Shaping a small binder for holo-[acyl-carrier-protein] synthase

A protein surface built largely from strands poses a mixed chemical problem: a binder has to cover greasy side chains without leaving nearby charges and backbone groups buried and unpaired. The target here, holo-[acyl-carrier-protein] synthase from a Chloroflexota bacterium, presented such a surface. All structures and binding outcomes below were computed rather than measured.

Target sequence: MLRDPSYQHELPALGVDIVRVERIAGVLQRHPTRFEARVLTDAERSYVRARPENMAGRWAAKEAVSKVLGLGVRGIGWREIEIERLSTGQPMVRLHGNAALRAVQLGIAAIAVSITHEREYAVAVAFGQRTAIEA

Starting binder, 94 residues: MLVVNLELKDIDLTKKEVIKLVGAGVDSGLDAYIEMAKANNEDDDEPFKVSVKFKIPWKSGNGKERLTIKLKDVEVESLKDLKDKFREAFREAQ

In silico complex, binder last:
Amino acid sequence: MLRDPSYQHELPALGVDIVRVERIAGVLQRHPTRFEARVLTDAERSYVRARPENMAGRWAAKEAVSKVLGLGVRGIGWREIEIERLSTGQPMVRLHGNAALRAVQLGIAAIAVSITHEREYAVAVAFGQRTAIEA
Amino acid sequence: MLVVNLELKDIDLTKKEVIKLVGAGVDSGLDAYIEMAKANNEDDDEPFKVSVKFKIPWKSGNGKERLTIKLKDVEVESLKDLKDKFREAFREAQ
Repeated sequence: MLRDPSYQHELPALGVDIVRVERIAGVLQRHPTRFEARVLTDAERSYVRARPENMAGRWAAKEAVSKVLGLGVRGIGWREIEIERLSTGQPMVRLHGNAALRAVQLGIAAIAVSITHEREYAVAVAFGQRTAIEA
Repeated sequence: MLVVNLELKDIDLTKKEVIKLVGAGVDSGLDAYIEMAKANNEDDDEPFKVSVKFKIPWKSGNGKERLTIKLKDVEVESLKDLKDKFREAFREAQ
């Protein structure tokens, strides 16, 4: 738990991504169901419902989280980074499979994410909280 | 020094617009982080030092430029103070 004040207050791992909604709309048009199926869990698809703004937000969030995990897409599927929607509307990160294993390997206990929409753009910012326990 | 790299494709915004958008995102993200820390019973209102650099690309047409927003060895009293420091840095970069 509490071991070193400086460790507890170390700046978290941080990822940012910006995506233009029209770019995502274009991909959805060319690949109407395949893109969502590759990127979203079933729960996420029920929330996004093929709307480009929502999809852009989820894409940006997954990209931001992947940067916190120090990843390219190699070995980790986009469905392994799930962006849940709490009853408050707040997004919450849930990791599965190799993404979850990578977080453990990096000592990242949890990841917070925000998604901001402007008409043409979605911005996601992710902060990873490091564990207090050393390996 | 934490380095945050953005990759922007097909962004048709002015430099000022990019800075405002990223700054707003960072501010909201830190709010989310603070709420997550509270939910996890993490007490972290102690001072700490922060060093972070945002490398923010932007372009108009096909021009490519890179903006750097940086905090180096900045003393912050809390995560709320960190929010204020980020807001100031992004405002000054505009």

Each mutant carried several swaps in the binder and was compared with the running best, initially the starting design. Residues belong to the binder unless marked as the target's.

1. With tyrosine 33 to glutamate, phenylalanine 48 to leucine and valine 52 to methionine, predicted binding appeared greatly diminished. Tyr33, in the first helix, had covered target Pro12, Ala112, Phe127 and Gln129, while the second strand's Phe48 and Val52 had met target His9 and Leu11. No reliable pose emerged; a charge probably suited Tyr33's largely nonpolar patch poorly.

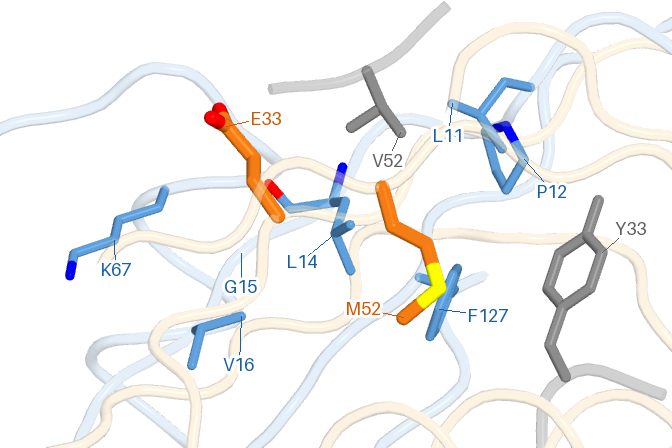
Tyrosine 33 to glutamate and valine 52 to methionine on the earlier pose, with old side chains gray, new ones orange and target residues, including Leu11, Pro12 and Phe127, blue. Only one of the repeated predictions is pictured each time, with dashes for its possible hydrogen bonds; the discussion ignores those that don't recur across predictions.

2. According to the prediction, the mutant with leucine 8 to valine, valine 26 to glutamate and glutamate 42 to leucine bound far worse. Loop residue Leu8 had rested against target Ile18, Val26 had grazed target Val125 and Phe127, and Glu42 target Gln129. The mutant's placement was uncertain, perhaps because Glu26 brought charge near hydrophobic groups.

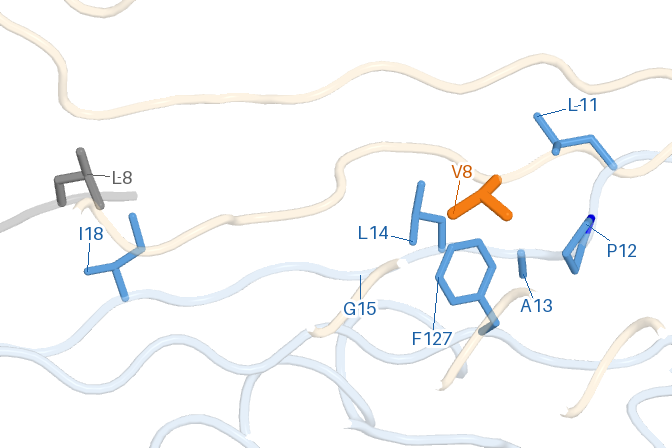
Leucine 8 to valine on the earlier pose, with target Ile18.

3. When leucine 21 to phenylalanine, tyrosine 33 to glutamate and aspartate 44 to serine were introduced, modelled binding weakened sharply. The binder sat differently: helix position 21 traded target Glu118 and Tyr121 for Thr116, keeping Val123. Glu33 held none of the tyrosine's contacts, and loop position 44 still had no lasting partner.

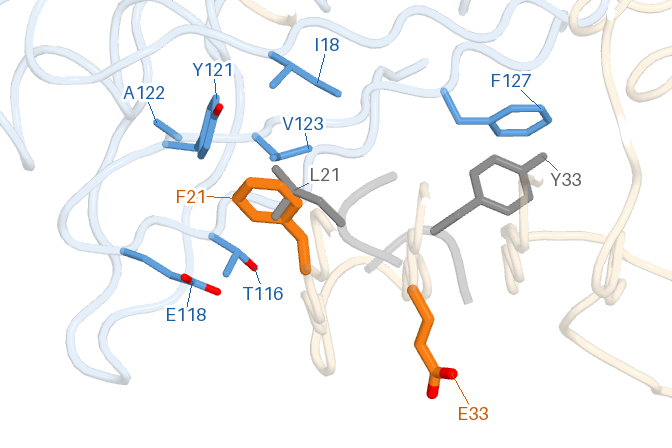
Leucine 21 to phenylalanine and tyrosine 33 to glutamate, with target Thr116, Val123 and Phe127.

4. In the mutant with tyrosine 33 to glutamate, alanine 37 to leucine and glutamate 42 to aspartate, the predicted bond was much weaker. No dependable pose was found. Ala37 and Glu42 had only brushed target Gln129, so suspicion fell again on Glu33, although that swap was never tested alone.

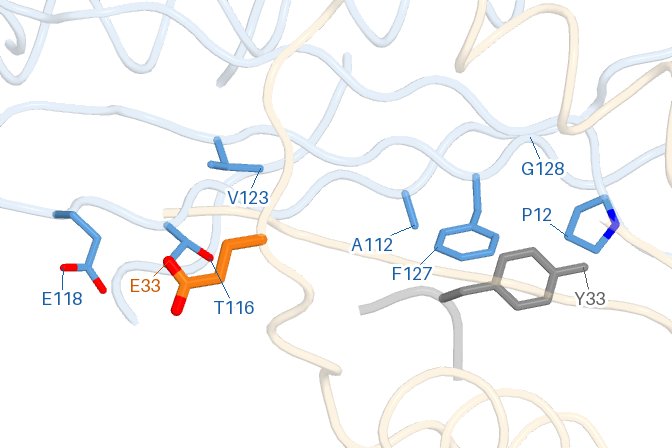
Tyrosine 33 to glutamate on the earlier pose, with target Pro12, Ala112 and Phe127.

5. With leucine 6 to tyrosine, serine 28 to asparagine and tyrosine 33 to isoleucine, computed binding appeared much reduced. Leu6, in the first strand, had lain against target Val16 and Ile18, and Ser28 had skimmed target Ser114 and Thr116. The pose became uncertain without any added charge, suggesting that shape mattered too.

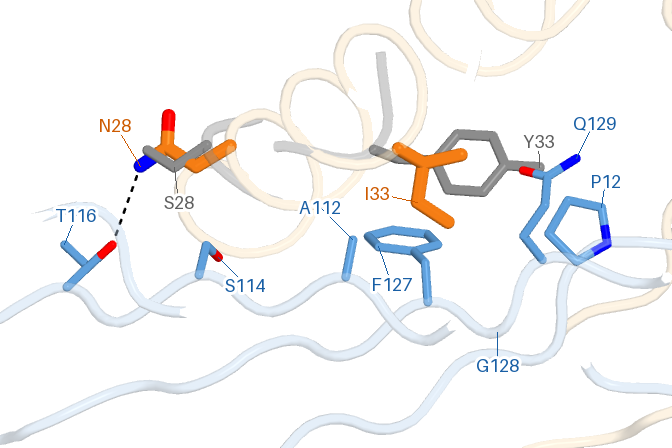
Tyrosine 33 to isoleucine and serine 28 to asparagine, with target Ser114, Thr116 and Phe127.

6. The mutant with leucine 6 to lysine, aspartate 10 to proline and phenylalanine 48 to glutamate was predicted to bind far worse. It could not be placed reliably. Charges replaced the groups covering target Val16, Ile18 and His9, and proline may have constrained the loop near target Arg20 and Arg23.

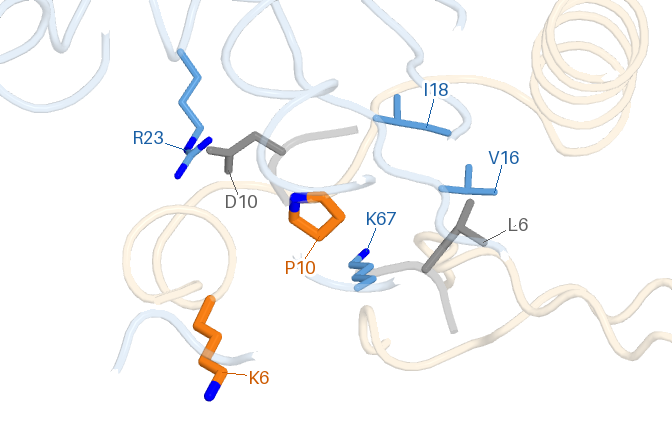
Leucine 6 to lysine and aspartate 10 to proline on the earlier pose, with target Val16, Ile18 and Arg23.

7. When leucine 6 to lysine, leucine 8 to isoleucine and leucine 13 to phenylalanine were introduced, expected binding fell steeply. Together these leucines had covered target Val16, Ile18 and Tyr121. With no trustworthy pose, the charge on Lys6 remained only a plausible cause.

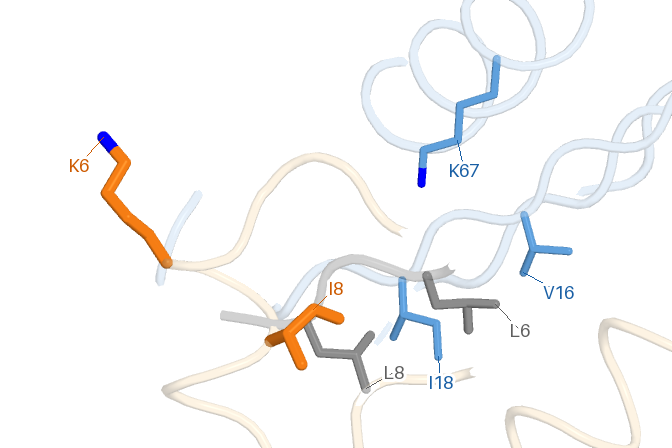
Leucine 6 to lysine and leucine 8 to isoleucine on the earlier pose, with target Val16 and Ile18.

8. In the mutant with aspartate 10 to serine, isoleucine 11 to leucine and leucine 82 to phenylalanine, the modelled bond was far weaker. Ile11 had leaned on target Tyr121, Asp10 had grazed target Arg20, Arg23 and Tyr121, and the second helix's Leu82 had brushed target Leu11. These modest contacts did not explain why the pose became unreliable.

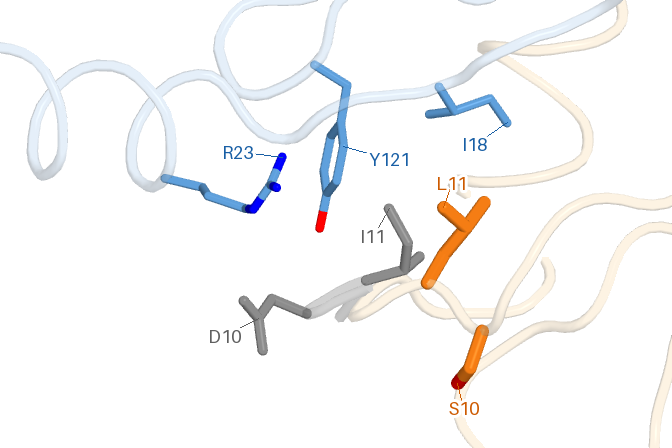
Isoleucine 11 to leucine and aspartate 10 to serine on the earlier pose, with target Arg23 and Tyr121.

9. With valine 4 to tryptophan, glycine 25 to tryptophan and serine 28 to leucine, predicted binding appeared severely diminished. Val4 had fitted against target Leu14 and Val16, and Gly25 had made a backbone hydrogen bond to target Ser114. No clear pose remained, possibly because the large rings lacked room.

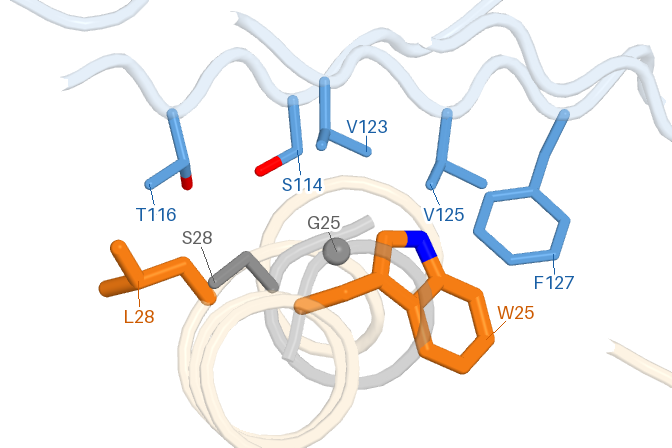
Glycine 25 to tryptophan and serine 28 to leucine, with target Ser114, Thr116 and Val125.

10. According to the prediction, the mutant with glutamate 7 to lysine, aspartate 10 to glutamate and leucine 30 to alanine bound much worse. Its placement was doubtful. Alanine probably could not cover target Phe127 as Leu30 had, and Lys7 reversed a loop charge beside target Asp17 and Lys67.

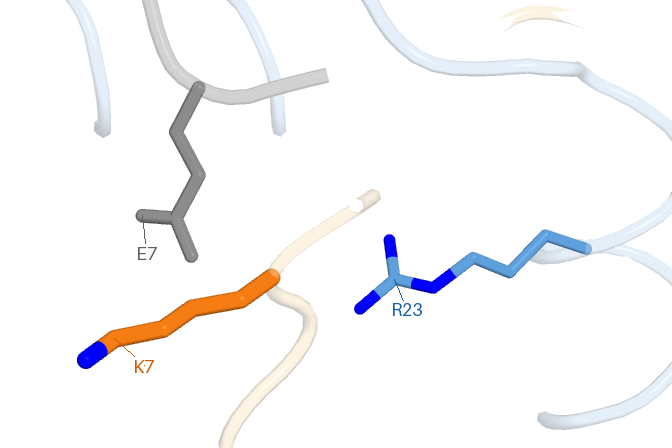
Glutamate 7 to lysine on the earlier pose, with target Arg23.

11. When leucine 2 to isoleucine, glycine 29 to methionine and glutamate 42 to glutamine were introduced, computed binding weakened greatly. Met29 reached target Val125, Ala126 and Phe127, and Gln42 hydrogen-bonded to target Gln129. However, Gly29's backbone bond to target Ser114 vanished, Tyr33 left target Pro12, and positions 2, 50 and 52 lost their grip on target Leu11. Methionine may have wedged the helix outward.

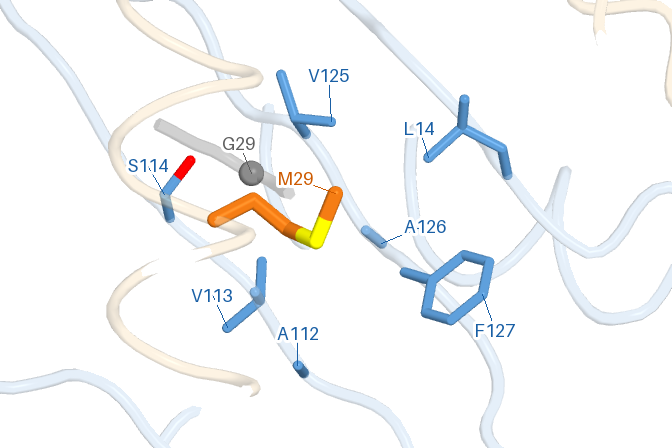
Glycine 29 to methionine, with target Ser114, Val125 and Phe127.

12. In the mutant with valine 4 to alanine, aspartate 10 to threonine and glutamate 42 to glutamine, the predicted bond was far weaker. Ala4 kept target Leu14 but lost Val16, Thr10 no longer grazed the target's arginines, and Val52 left target Leu11. Thinner packing and lost charge attraction may have outweighed Gln42's hydrogen bond to target Gln129.

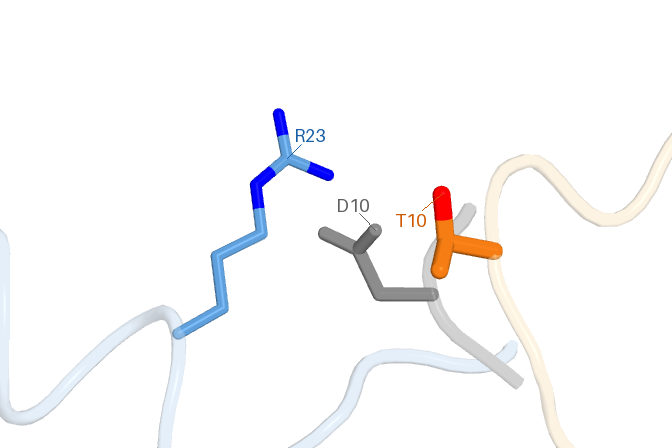
Aspartate 10 to threonine, with target Arg23.

13. With leucine 6 to phenylalanine, leucine 21 to alanine and aspartate 44 to serine, modelled binding appeared greatly reduced. No convincing pose emerged. Ala21 probably left a gap over target Glu118, Tyr121 and Val123, while Phe6 may have crowded target Val16 and Ile18.

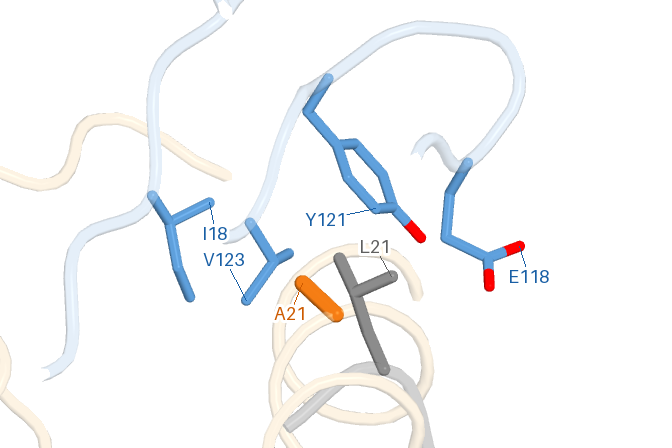
Leucine 21 to alanine, with target Glu118, Tyr121 and Val123.

14. The mutant with leucine 2 to tryptophan, isoleucine 11 to phenylalanine and serine 28 to arginine was predicted to bind better than the running best, still the starting design. Where Leu2 had met target Leu11, Trp2 also covered Ala13 and Leu14 and hydrogen-bonded to the latter's backbone. That broad ring seemed the likeliest contributor, since position 11 lost target Tyr121 and Arg28 only skimmed the surface. All three swaps were carried forward.

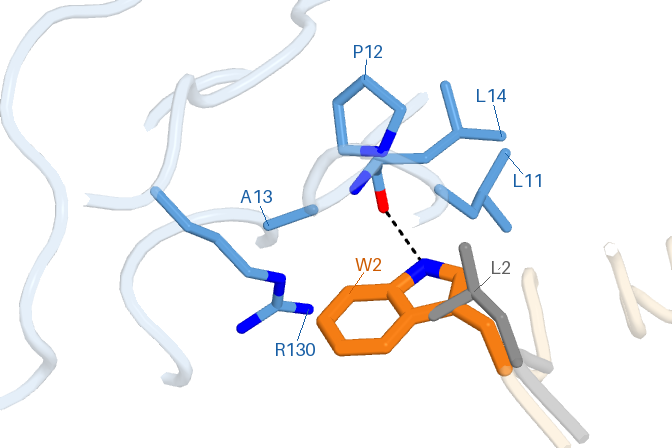
Leucine 2 to tryptophan, with target Leu11, Ala13 and Leu14.

15. When lysine 20 to arginine, arginine 28 to aspartate and alanine 37 to valine were introduced, predicted binding improved. Glancing helix contacts became specific: Arg20 formed a salt bridge with target Glu118, and Asp28 a hydrogen bond with target Thr116, while Val37 only brushed target Gln129. Elsewhere, Asn5, Leu6 and Phe11 gained target Lys67, Asp17 and Ile18, respectively, while Leu21 lost target Tyr121 and Asn40 lost target Gln129. The polar pairings plausibly helped, and this mutant became the running best.

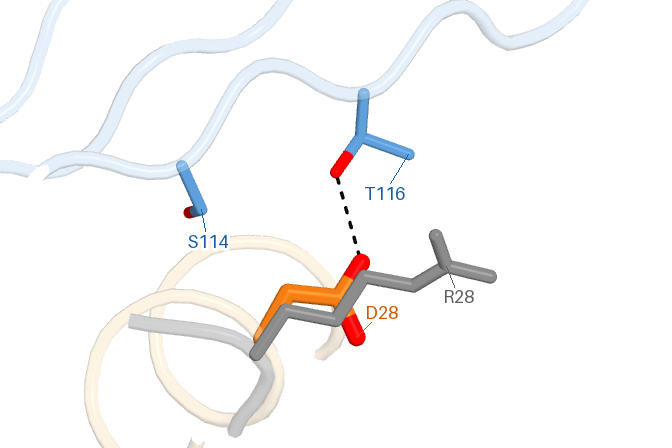
Arginine 28 to aspartate, with target Ser114 and Thr116.

16. In the mutant with phenylalanine 11 to serine, leucine 30 to methionine and glutamate 35 to aspartate, the computed bond was about as strong as in the running best. Position 11 exchanged packing against target Ile18, Val19 and Tyr121 for a hydrogen bond to that tyrosine, and a new salt bridge from Asp12 to target Arg20 perhaps compensated. Met30 still covered target Phe127, and Asp35 lost a faint contact with target Gln90. These swaps were not kept.

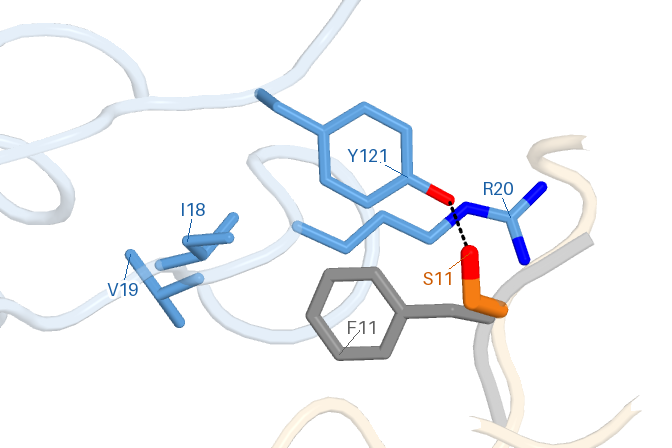
Phenylalanine 11 to serine, with target Ile18, Val19 and Tyr121.

17. With tryptophan 2 to glutamate, asparagine 5 to aspartate and leucine 21 to arginine, predicted binding appeared greatly diminished. Glu2 and Arg21 formed salt bridges with target Arg130 and Glu118, but their positions lost packing against target Ala13, Leu14 and Val123. Asp5 lost the backbone bond to target Lys67. The new charge pairs apparently could not repay those losses.

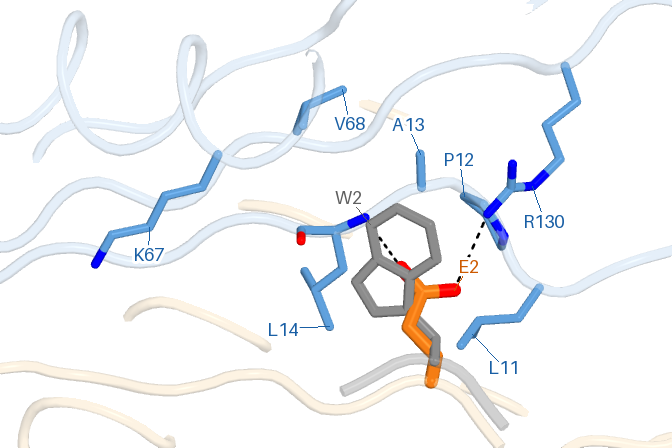
Tryptophan 2 to glutamate, with target Leu11, Leu14 and Arg130.

The best design overall was mutant 15, which differed from the start by Trp2, Phe11, Arg20, Asp28 and Val37.

Final sequence: MWVVNLELKDFDLTKKEVIRLVGAGVDDGLDAYIEMVKANNEDDDEPFKVSVKFKIPWKSGNGKERLTIKLKDVEVESLKDLKDKFREAFREAQ

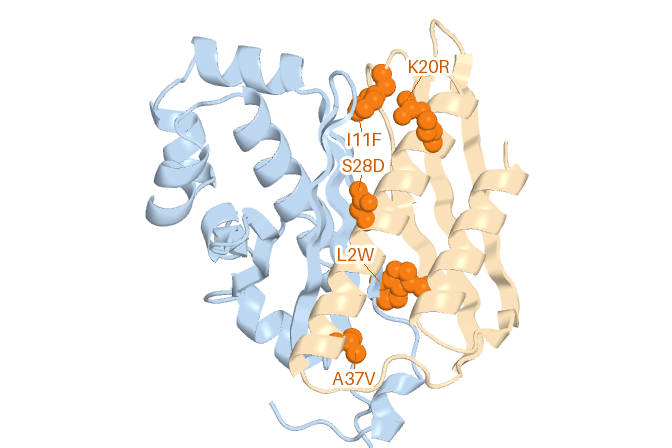
The final complex, with the target pale blue, the binder pale orange and side chains changed from the start as orange spheres.

The predictions favored a hydrophobic strip along target Leu11 to Ile18: tryptophan at binder position 2, aliphatic side chains at 4, 6 and 8, and support from Val50, Val52 and Phe54. On the helix, they favored leucine at 21, glycine at 25 and 29, and a sizeable nonpolar residue at 30 with tyrosine at 33 over target Phe127. Arg20 and Asp28 supplied polar partners for target Glu118 and Thr116, while position 11 seemed more tolerant. Although no swap was isolated, the predictions argued against charging or shrinking the main hydrophobic anchors, or adding bulk where the helix's glycines approached the target.